A site that runs from the face of a helix onto a neighbouring strand poses two chemical problems: side chains to be fitted, and backbone groups that need hydrogen-bond partners once water is displaced. Here such a site, on a SPOR domain-containing protein from Burkholderiaceae, meets an antibody Fv.

Target: MRFFEFNSIKPTGPLSPEQARIKSLKDQAKRAQAAVKAERARQKIQAGQRELTKVESTKKMTSNSFKAQYKMNNPYSSWMTAGTYRNFNDALAAALRKKKAGAIVVRVEDGAKMVIYSS

Starting antibody: VH: QVQLVQSGAEVKKPGASVKVSCKAFGYTFTSYGIHWVRQAPGQGLEWVGWIFPLIDYTNYAQKFQGRVTMTRDTSISTAYMELSRLRSDDTAVYYCARIFNYLNRFDIWGQGTMVTVSS VL: DIQMTQSPSSVSASVGDRVTIACRASESVSNLLNWYQQRPGKAPQLLIYAASRLQSGVPSRFSGSGSGTDFTLTINSLQPEDFATYYCQQVFHSPYTFGGGTKLEIK

Co-folded model of the target and the binder:
Amino acid sequence: MRFFEFNSIKPTGPLSPEQARIKSLKDQAKRAQAAVKAERARQKIQAGQRELTKVESTKKMTSNSFKAQYKMNNPYSSWMTAGTYRNFNDALAAALRKKKAGAIVVRVEDGAKMVIYSS
Amino acid sequence: QVQLVQSGAEVKKPGASVKVSCKAFGYTFTSYGIHWVRQAPGQGLEWVGWIFPLIDYTNYAQKFQGRVTMTRDTSISTAYMELSRLRSDDTAVYYCARIFNYLNRFDIWGQGTMVTVSS
Amino acid sequence: DIQMTQSPSSVSASVGDRVTIACRASESVSNLLNWYQQRPGKAPQLLIYAASRLQSGVPSRFSGSGSGTDFTLTINSLQPEDFATYYCQQVFHSPYTFGGGTKLEIK
């Protein structure tokens, strides 16, 4: 079995109140994005450390794109798509709903086109 | 903290039925599959079937088709396996296991429930 | 159903040894293969998932390799707590079948 950085010129004088507010919001957004990125990296490390020795962590296949696929009547036909989802459980549910509705086979592919569920 | 707690040991006569419970703690019950695996004394592991509680999807090994029923009660985060028309060769420890659905990782196991079928 | 053949069925080894256990699938299971350790009277514990990914909390002396039909669990520098039974399981296509097990015994 089985989905911008510019080279900015540093200010040479003090920022206006409006400029300081915008900089503060930009800094907050940068910190929030960095925190999400750090948490995702920590979760990957905890889940599978050996993956890091095989595959560079910066060369990611998107693992938040899962395609639910099915065949209703003919195993030799092309795969039909039930949907593409960011969450694996949603893709799995969509595939299994097709199975309940009479599909003869179903599968879920990740963003690397790897089959990570089949039934 | 995350754990599966199973019902106690059962002694049954041939022809009877048994219903084993598996209560989940510390996680969102409906988001993970519950698989059932059995082990006869001195023998290896045998996959029985699974339920995906989110959509009430079940799938059983062909050997058990027609004799096993897997259900869940989402209000008490509990999965059940019922095996009917018991035979002496159904004597085994029955485990429930949570699957982390992505990559089908059986990361949390119940303590096991001994079911003894004897005349 | 996909049959899983595990070899050897038992192995006798000493602390510090390197042990290799093989698992073969009757048809391709991609990399969707798990390894478990089971101590007597206990539930199985996940060691390796997706053929080579080490489960959190598992010592680095355990490693897995392979894809398709041929898989290997390796234990480097065997420790006293490693004497147990080991199972492979394909998790590619239901029914999710197990290998017959390998009992690792102290020599």
């Amino acid at each position: 079995m089985r989905f911008f950085e510019f080279n900015s010129i540093k200010p040479t004088g003090p920022l206006s109140p409006e400029q300081a507010r915008i900089k503060s919001l930009k800094d907050q957004a940068k910190r929030a994005q960095a925190a999400v990125k750090a948490e995702r990296a920590r979760q990957k490390i905890q889940a599978g450390q050996r993956e890091l020795t095989k595959v560079e962590s910066t060369k990611k296949m998107t693992s938040n794109s899962f395609k639910a696929q099915y065949k209703m009547n003919n195993p030799y036909s092309s795969w039909m798509t039930a949907g593409t989802y960011r969450n694996f459980n949603d893709a799995l549910a969509a595939a299994l709903r097709k199975k309940k509705a009479g599909a003869i086979v179903v599968r879920v592919e990740d963003g690397a086109k790897m089959v990570i569920y089949s039934s | 903290q995350v754990q599966l707690v199973q019902s106690g040991a059962e002694v049954k006569k041939p022809g009877a039925s048994v219903k084993v419970s598996c209560k989940a703690f510390g996680y969102t019950f409906t988001s993970y599959g519950i698989h059932w695996v059995r082990q006869a004394p001195g023998q290896g592991l045998e996959w029985v079937g699974w339920i995906f509680p989110l959509i009430d999807y079940t799938n059983y090994a062909q050997k058990f088709q027609g004799r096993v029923t897997m259900t869940r009660d989402t209000s008490i985060s509990t999965a059940y396996m019922e095996l009917s028309r018991l035979r002496s060769d159904d004597t085994a420890v029955y485990y429930c296991a949570r699957i982390f659905n992505y990559l089908n990782r059986f990361d949390i196991w119940g303590q096991g429930t001994m079911v003894t079928v004897s005349s | 159903d996909i049959q899983m053949t595990q070899s050897p069925s038992s192995v006798s080894a000493s602390v510090g040894d390197r042990v290799t256990i093989a698992c073969r699938a009757s048809e391709s299971v991609s990399n969707l293969l798990n390894w478990y350790q089971q101590r007597p009277g206990k539930a199985p514990q996940l060691l390796i998932y997706a053929a080579s990914r080490l489960q959190s909390g598992v010592p680095s002396r355990f490693s897995g390799s392979g894809s398709g039909t041929d898989f290997t669990l390796t234990i480097n520098s065997l420790q006293p707590e490693d004497f147990a039974t080991y199972y492979c399981q394909q998790v590619f296509h239901s029914p999710y079948t197990f290998g017959g097990g390998t009992k690792l015994e102290i020599k």

All structures and outcomes below are computed, so each verdict rests on a predicted interface and none on an assay. Numbering is sequential along each chain.

At the start, heavy-chain W50, F52, I55 and Y57 in CDR-H2 cover the target helix from L92 to K100. Heavy-chain N101 and Y102 in CDR-H3 gather around target F88, while the light chain meets target V115 to S119.

## Heavy-chain N101→D

If we introduce heavy-chain N101→D, the prediction is much looser binding. The asparagine rests against target F88 and L92 and hydrogen-bonds to N89. The variant cannot be placed reliably on the target, so its contacts are unknown. Since aspartate has nearly the same shape, the likely cost is a charge beside nonpolar side chains. The starting antibody remains the working design.

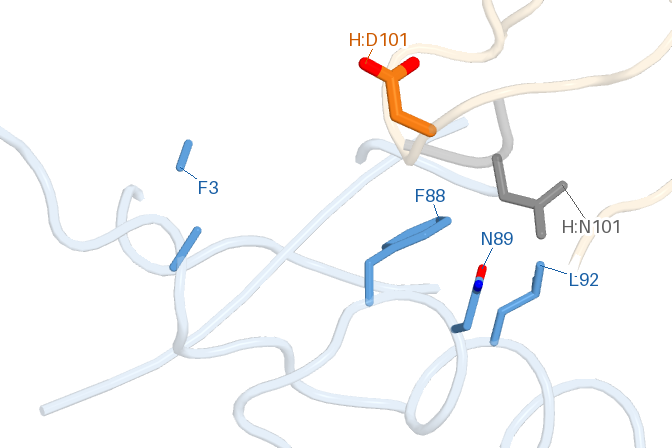
Heavy-chain N101→D laid onto the earlier pose near target F88, N89 and L92, with the old side chain gray, the new one orange and target residues blue. Only one of the repeated predictions is pictured each time, with dashes for its possible hydrogen bonds; only those that persist from model to model count as bonds in the text.

## Light-chain F92→L and Y96→W

Computed for light-chain F92→L and Y96→W, both in CDR-L3: tighter binding to the target. The phenylalanine touches target V115, whereas the leucine also reaches I116 and forms a backbone-to-backbone hydrogen bond with S118. The tryptophan lies against target Y117, which the tyrosine only grazes.

The pose shifts, adding hydrogen bonds from light-chain S94 and heavy-chain N104 to the target backbone at S118 and I116, respectively. Heavy-chain N101 loses target N89 and L92, and heavy-chain W50 loses Y117. Better pairing with the strand may outweigh these losses, though neither replacement can be credited alone. Both enter the working design.

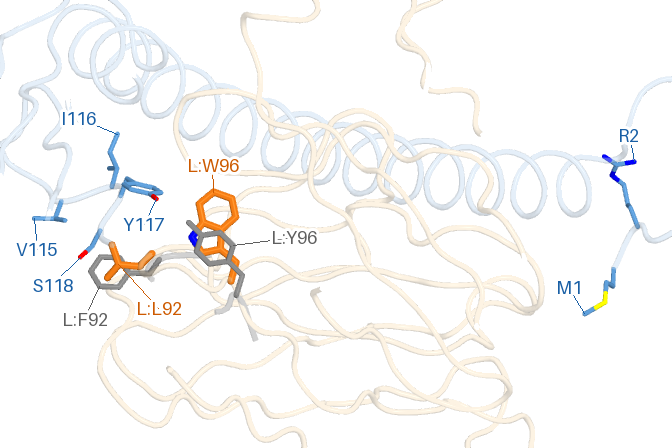
Light-chain F92→L and Y96→W beside target V115, I116, Y117 and S118.

## Heavy-chain I55→W and D56→Q

The interface after heavy-chain I55→W and D56→Q, in CDR-H2, is predicted to be about as stable as before. The isoleucine covers target A93, L96 and R97, and its backbone bonds to K100. In a different pose, the tryptophan covers L96, K99 and K100 instead. The aspartate brushes target K100, and the glutamine finds no lasting partner. One helix contact seems to be traded for another of similar worth, and neither replacement is kept.

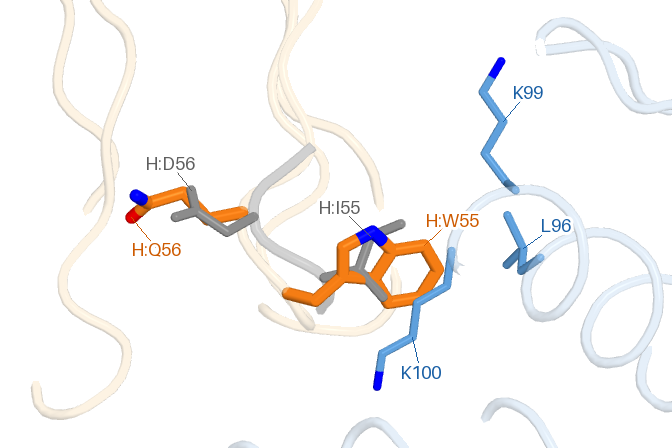
Heavy-chain I55→W and D56→Q near target L96, K99 and K100, with the old binder laid onto the new pose.

## Heavy-chain F52→Y and N101→L

If we introduce heavy-chain F52→Y and N101→L, we can expect tighter binding. The asparagine by now touches only target F88, while the leucine spans F88, N89 and L92. The tyrosine keeps the phenylalanine's contacts with target L92 and A93 but gives up N89 and L96.

Elsewhere, heavy-chain Y102 gains target F88 and light-chain H93 bonds to S118 and touches S119, while heavy-chain N104 loses its bond to I116. Leucine plausibly suits this largely nonpolar patch, but its share of the gain is not isolated. Both replacements are carried forward.

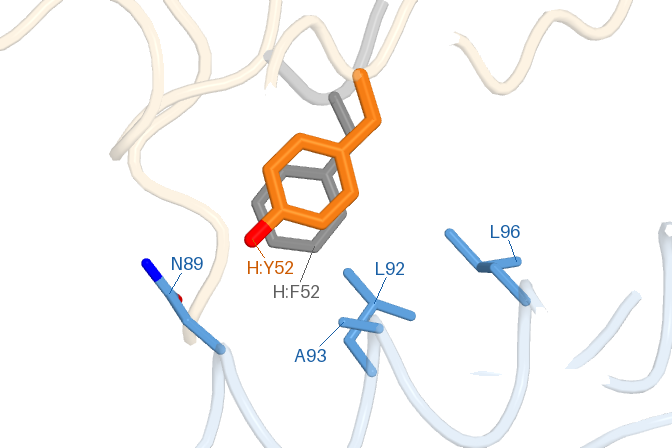
Heavy-chain F52→Y beside target N89, L92, A93 and L96.

## Heavy-chain Y102→R

Computed for heavy-chain Y102→R: far weaker binding. The tyrosine bridges target F66, F88 and I116. Arginine retains both phenylalanines but exchanges I116 for S63, and heavy-chain L101 loses target N89. A flexible, charged side chain is probably a poor substitute for a ring in this hydrophobic cluster. The tyrosine stays.

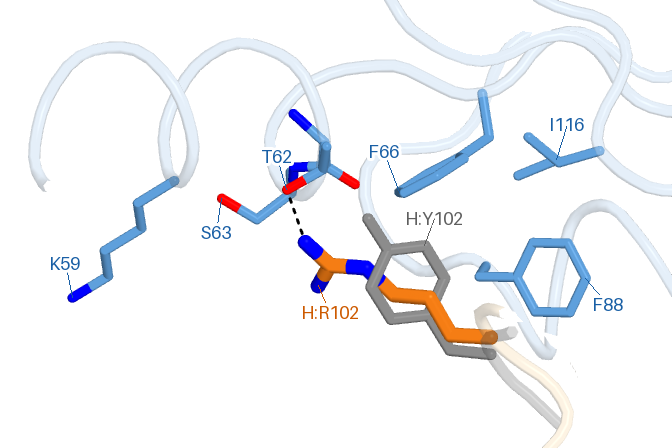
Heavy-chain Y102→R among target S63, F66, F88 and I116.

## Light-chain L32→W

After light-chain L32→W, in CDR-L1, the modelled interface is much less stable. Both side chains lean on target I116, but in the variant light-chain H93 loses its hydrogen bond to target S118 and its contact with S119. The larger ring gains no new partner and may disturb the seating of CDR-L3. The working design keeps leucine.

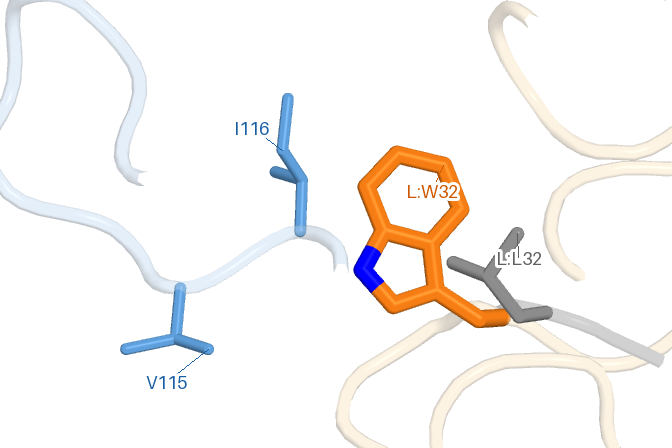
Light-chain L32→W beside target V115 and I116.

## Heavy-chain L54→Y

If we introduce heavy-chain L54→Y, in CDR-H2, predicted binding is much looser. Neither residue holds a steady contact with the target, so direct contacts do not explain the result. The effect may lie in the shifted pose, which parts heavy-chain L101 from target N89 and costs light-chain L92 and H93 their packing against Y117 and S118, respectively. The variant is set aside.

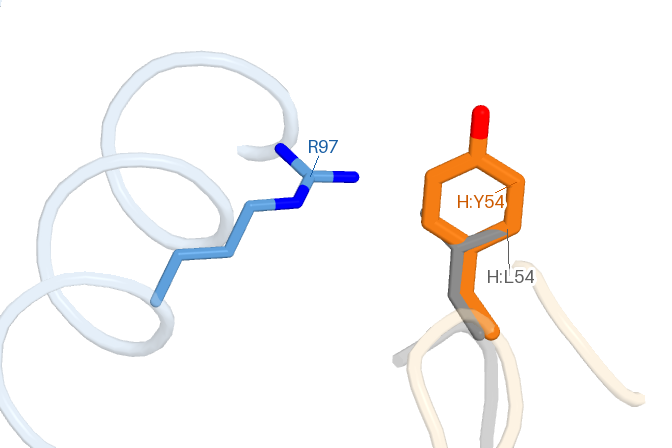
Heavy-chain L54→Y and target R97, with the old binder laid onto the new pose.

## Heavy-chain L54→Y and light-chain L32→W

Computed for heavy-chain L54→Y together with light-chain L32→W: far weaker binding. In a shifted pose, the tyrosine now meets target N89 and A93 and hydrogen-bonds to D90. The tryptophan keeps target I116 and bonds to the backbone of V115, and heavy-chain Y52 gains bonds to N89.

Against this, heavy-chain I55 loses its bond to target K100, heavy-chain Y57 leaves K99 and heavy-chain L101 leaves N89. New hydrogen bonds must pay for the water they displace, and these apparently cannot make up for the disturbed fit. Neither replacement is kept.

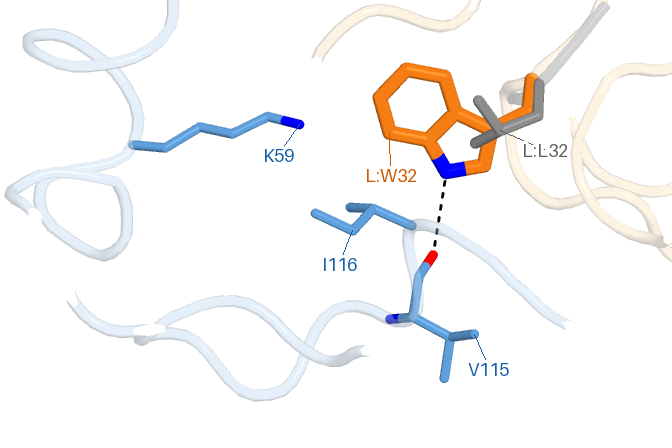
Light-chain L32→W near target K59, V115 and I116, with the old binder laid onto the new pose.

## Heavy-chain Y102→E

The interface after heavy-chain Y102→E is predicted to be far less stable. Where tyrosine nestles among target F66, F88 and I116, glutamate only skims the two rings. Since either sign of charge fares badly here, the cluster seems to prefer a broad, neutral surface. The working design is unchanged.

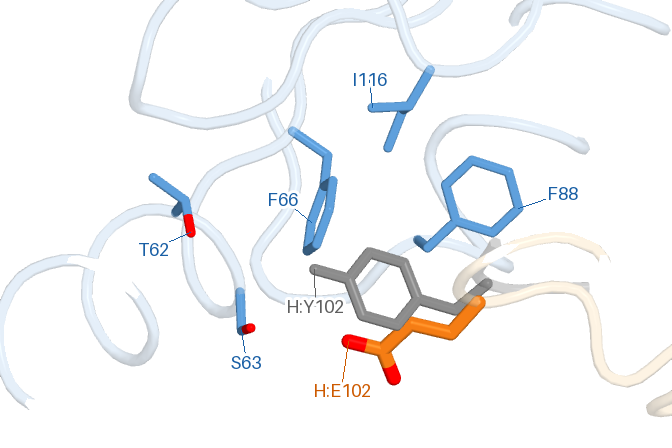
Heavy-chain Y102→E near target F66, F88 and I116.

## Light-chain N31→Y and L32→W

If we introduce light-chain N31→Y and L32→W, much looser binding is expected. Neither asparagine nor tyrosine engages the target steadily, and tryptophan touches target I116 as leucine does. Heavy-chain L101 loses target N89, which hardly explains so large a drop. The tryptophan, already unfavorable alone, is the likelier cause, and both replacements are dropped.

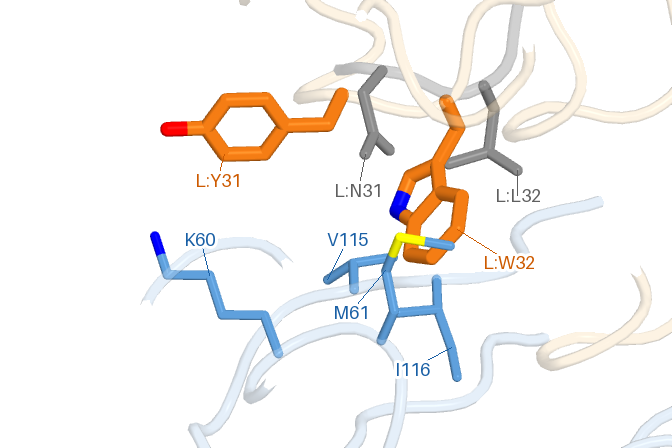
Light-chain N31→Y and L32→W with target K60, M61, V115 and I116.

## Light-chain S94→D

Computed for light-chain S94→D, in CDR-L3: tighter binding to the target. Serine contributes only a backbone-to-backbone bond with target S118. Aspartate preserves it, hydrogen-bonds to Y117 and fits against Y117 and S119.

The backbone of heavy-chain D56 also gains a bond to target K100, while light-chain H93 lets go of S118 and S119. A carboxylate is a good acceptor for a tyrosine hydroxyl, which may explain the net gain. The aspartate joins the working design.

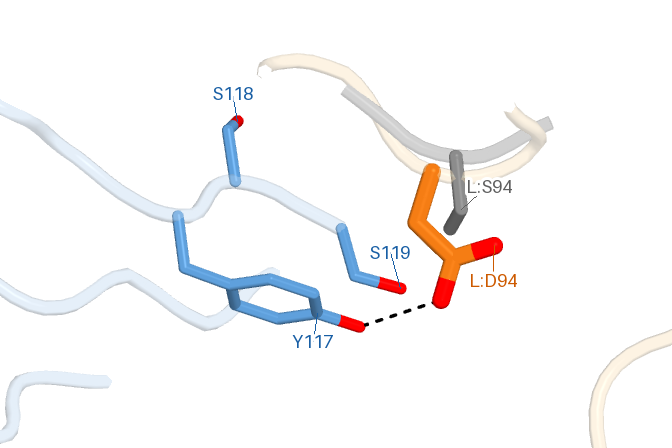
Light-chain S94→D beside target Y117, S118 and S119.

## Heavy-chain Y102→I and light-chain D94→T

After heavy-chain Y102→I and light-chain D94→T, the computed interface is much less stable. The antibody adopts a different pose, in which isoleucine keeps target F88 and I116 but leaves F66 for E56 and M61. Threonine lacks the aspartate's bonds to target Y117 and S118 and merely brushes K99 and S119. Two anchoring points change at once, so the loss cannot be apportioned. The working design stands.

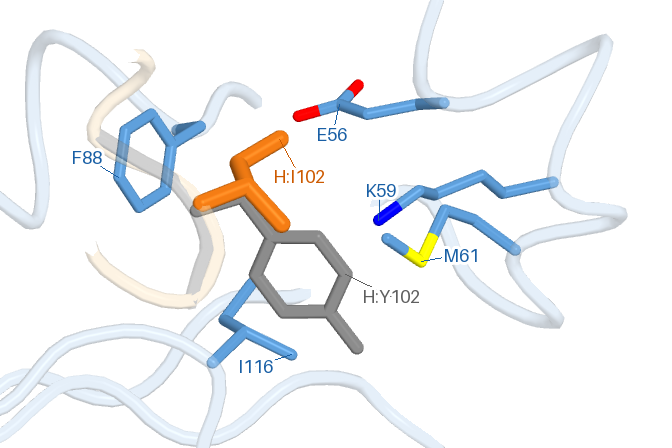
Heavy-chain Y102→I near target E56, M61, F88 and I116, with the old binder laid onto the new pose.

## Heavy-chain Y102→R and light-chain L92→D

If we introduce heavy-chain Y102→R and light-chain L92→D, the prediction is far looser binding. This time arginine reaches target F66, F88 and I116, as tyrosine does. Aspartate trades the leucine's packing along target V115 to Y117 for hydrogen bonding with S118 and S119.

As the pose shifts, heavy-chain Y52 changes partners on the helix, and heavy-chain S31 and I55 lose their bonds to target N89 and K100, respectively. Placing charges on nonpolar surfaces is a plausible cost, and neither replacement is retained.

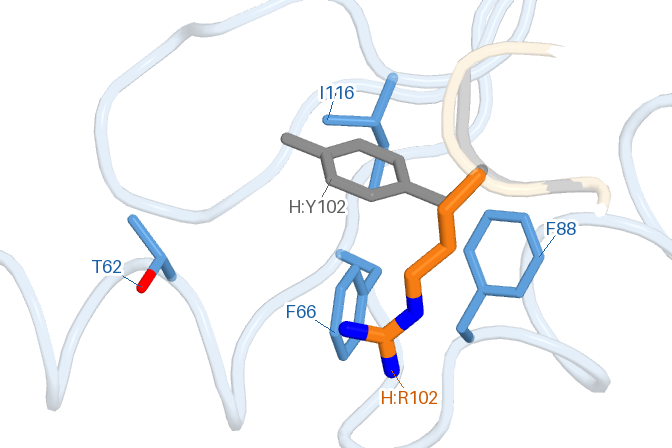
Heavy-chain Y102→R near target F66, F88 and I116, with the old binder laid onto the new pose.

## Heavy-chain L101→E

Computed for heavy-chain L101→E: weaker binding. Leucine covers target F88, N89 and L92, whereas glutamate scarcely reaches F88 and N89. Heavy-chain Y102 also loses target F88, light-chain W96 loses Y117, and heavy-chain D56 loses its bond to K100. New bonds from heavy-chain Y52 and N104 to the target backbone do not appear to compensate. As with aspartate, negative charge seems ill suited here, and leucine stays.

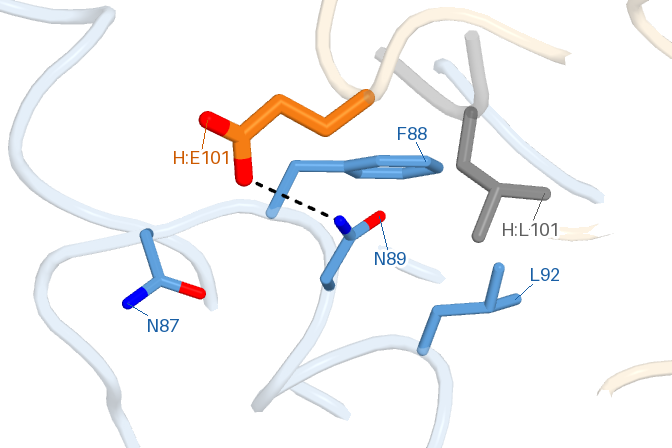
Heavy-chain L101→E beside target F88, N89 and L92.

## What the site asks of a binder

The best design carries heavy-chain F52→Y and N101→L with light-chain F92→L, S94→D and Y96→W. It is predicted to bind far better than the starting antibody, through a confidently modelled interface.

Final antibody: VH: QVQLVQSGAEVKKPGASVKVSCKAFGYTFTSYGIHWVRQAPGQGLEWVGWIYPLIDYTNYAQKFQGRVTMTRDTSISTAYMELSRLRSDDTAVYYCARIFLYLNRFDIWGQGTMVTVSS VL: DIQMTQSPSSVSASVGDRVTIACRASESVSNLLNWYQQRPGKAPQLLIYAASRLQSGVPSRFSGSGSGTDFTLTINSLQPEDFATYYCQQVLHDPWTFGGGTKLEIK

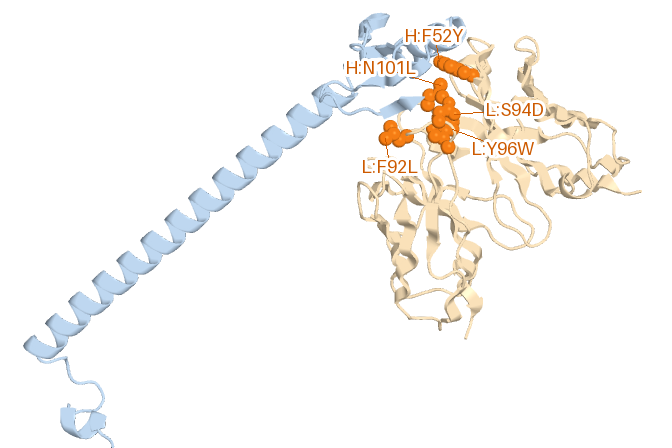
The whole final complex, with the target pale blue, the binder pale orange and side chains that differ from the start as orange spheres.

The predictions favor a neutral, hydrophobic centre: an aromatic ring at heavy-chain 102 among target F66, F88 and I116, and leucine at heavy-chain 101 against F88 and L92. Heavy-chain W50, Y52, I55 and Y57 cover the helix with aromatic and aliphatic side chains, with some latitude at positions 55 and 56.

Along the strand, they favor leucines at light-chain 32 and 92, tryptophan at light-chain 96 against target Y117, and aspartate at light-chain 94 to hydrogen-bond with that same tyrosine. The backbones of light-chain 92 and 94 pair with target S118. The choices at heavy-chain 52 and light-chain 92 and 96 rest only on paired replacements.

The predictions argue against negative charge at heavy-chain 101, either charge at heavy-chain 102, and bulky rings at light-chain 32 or heavy-chain 54, even where those rings offer extra hydrogen bonds.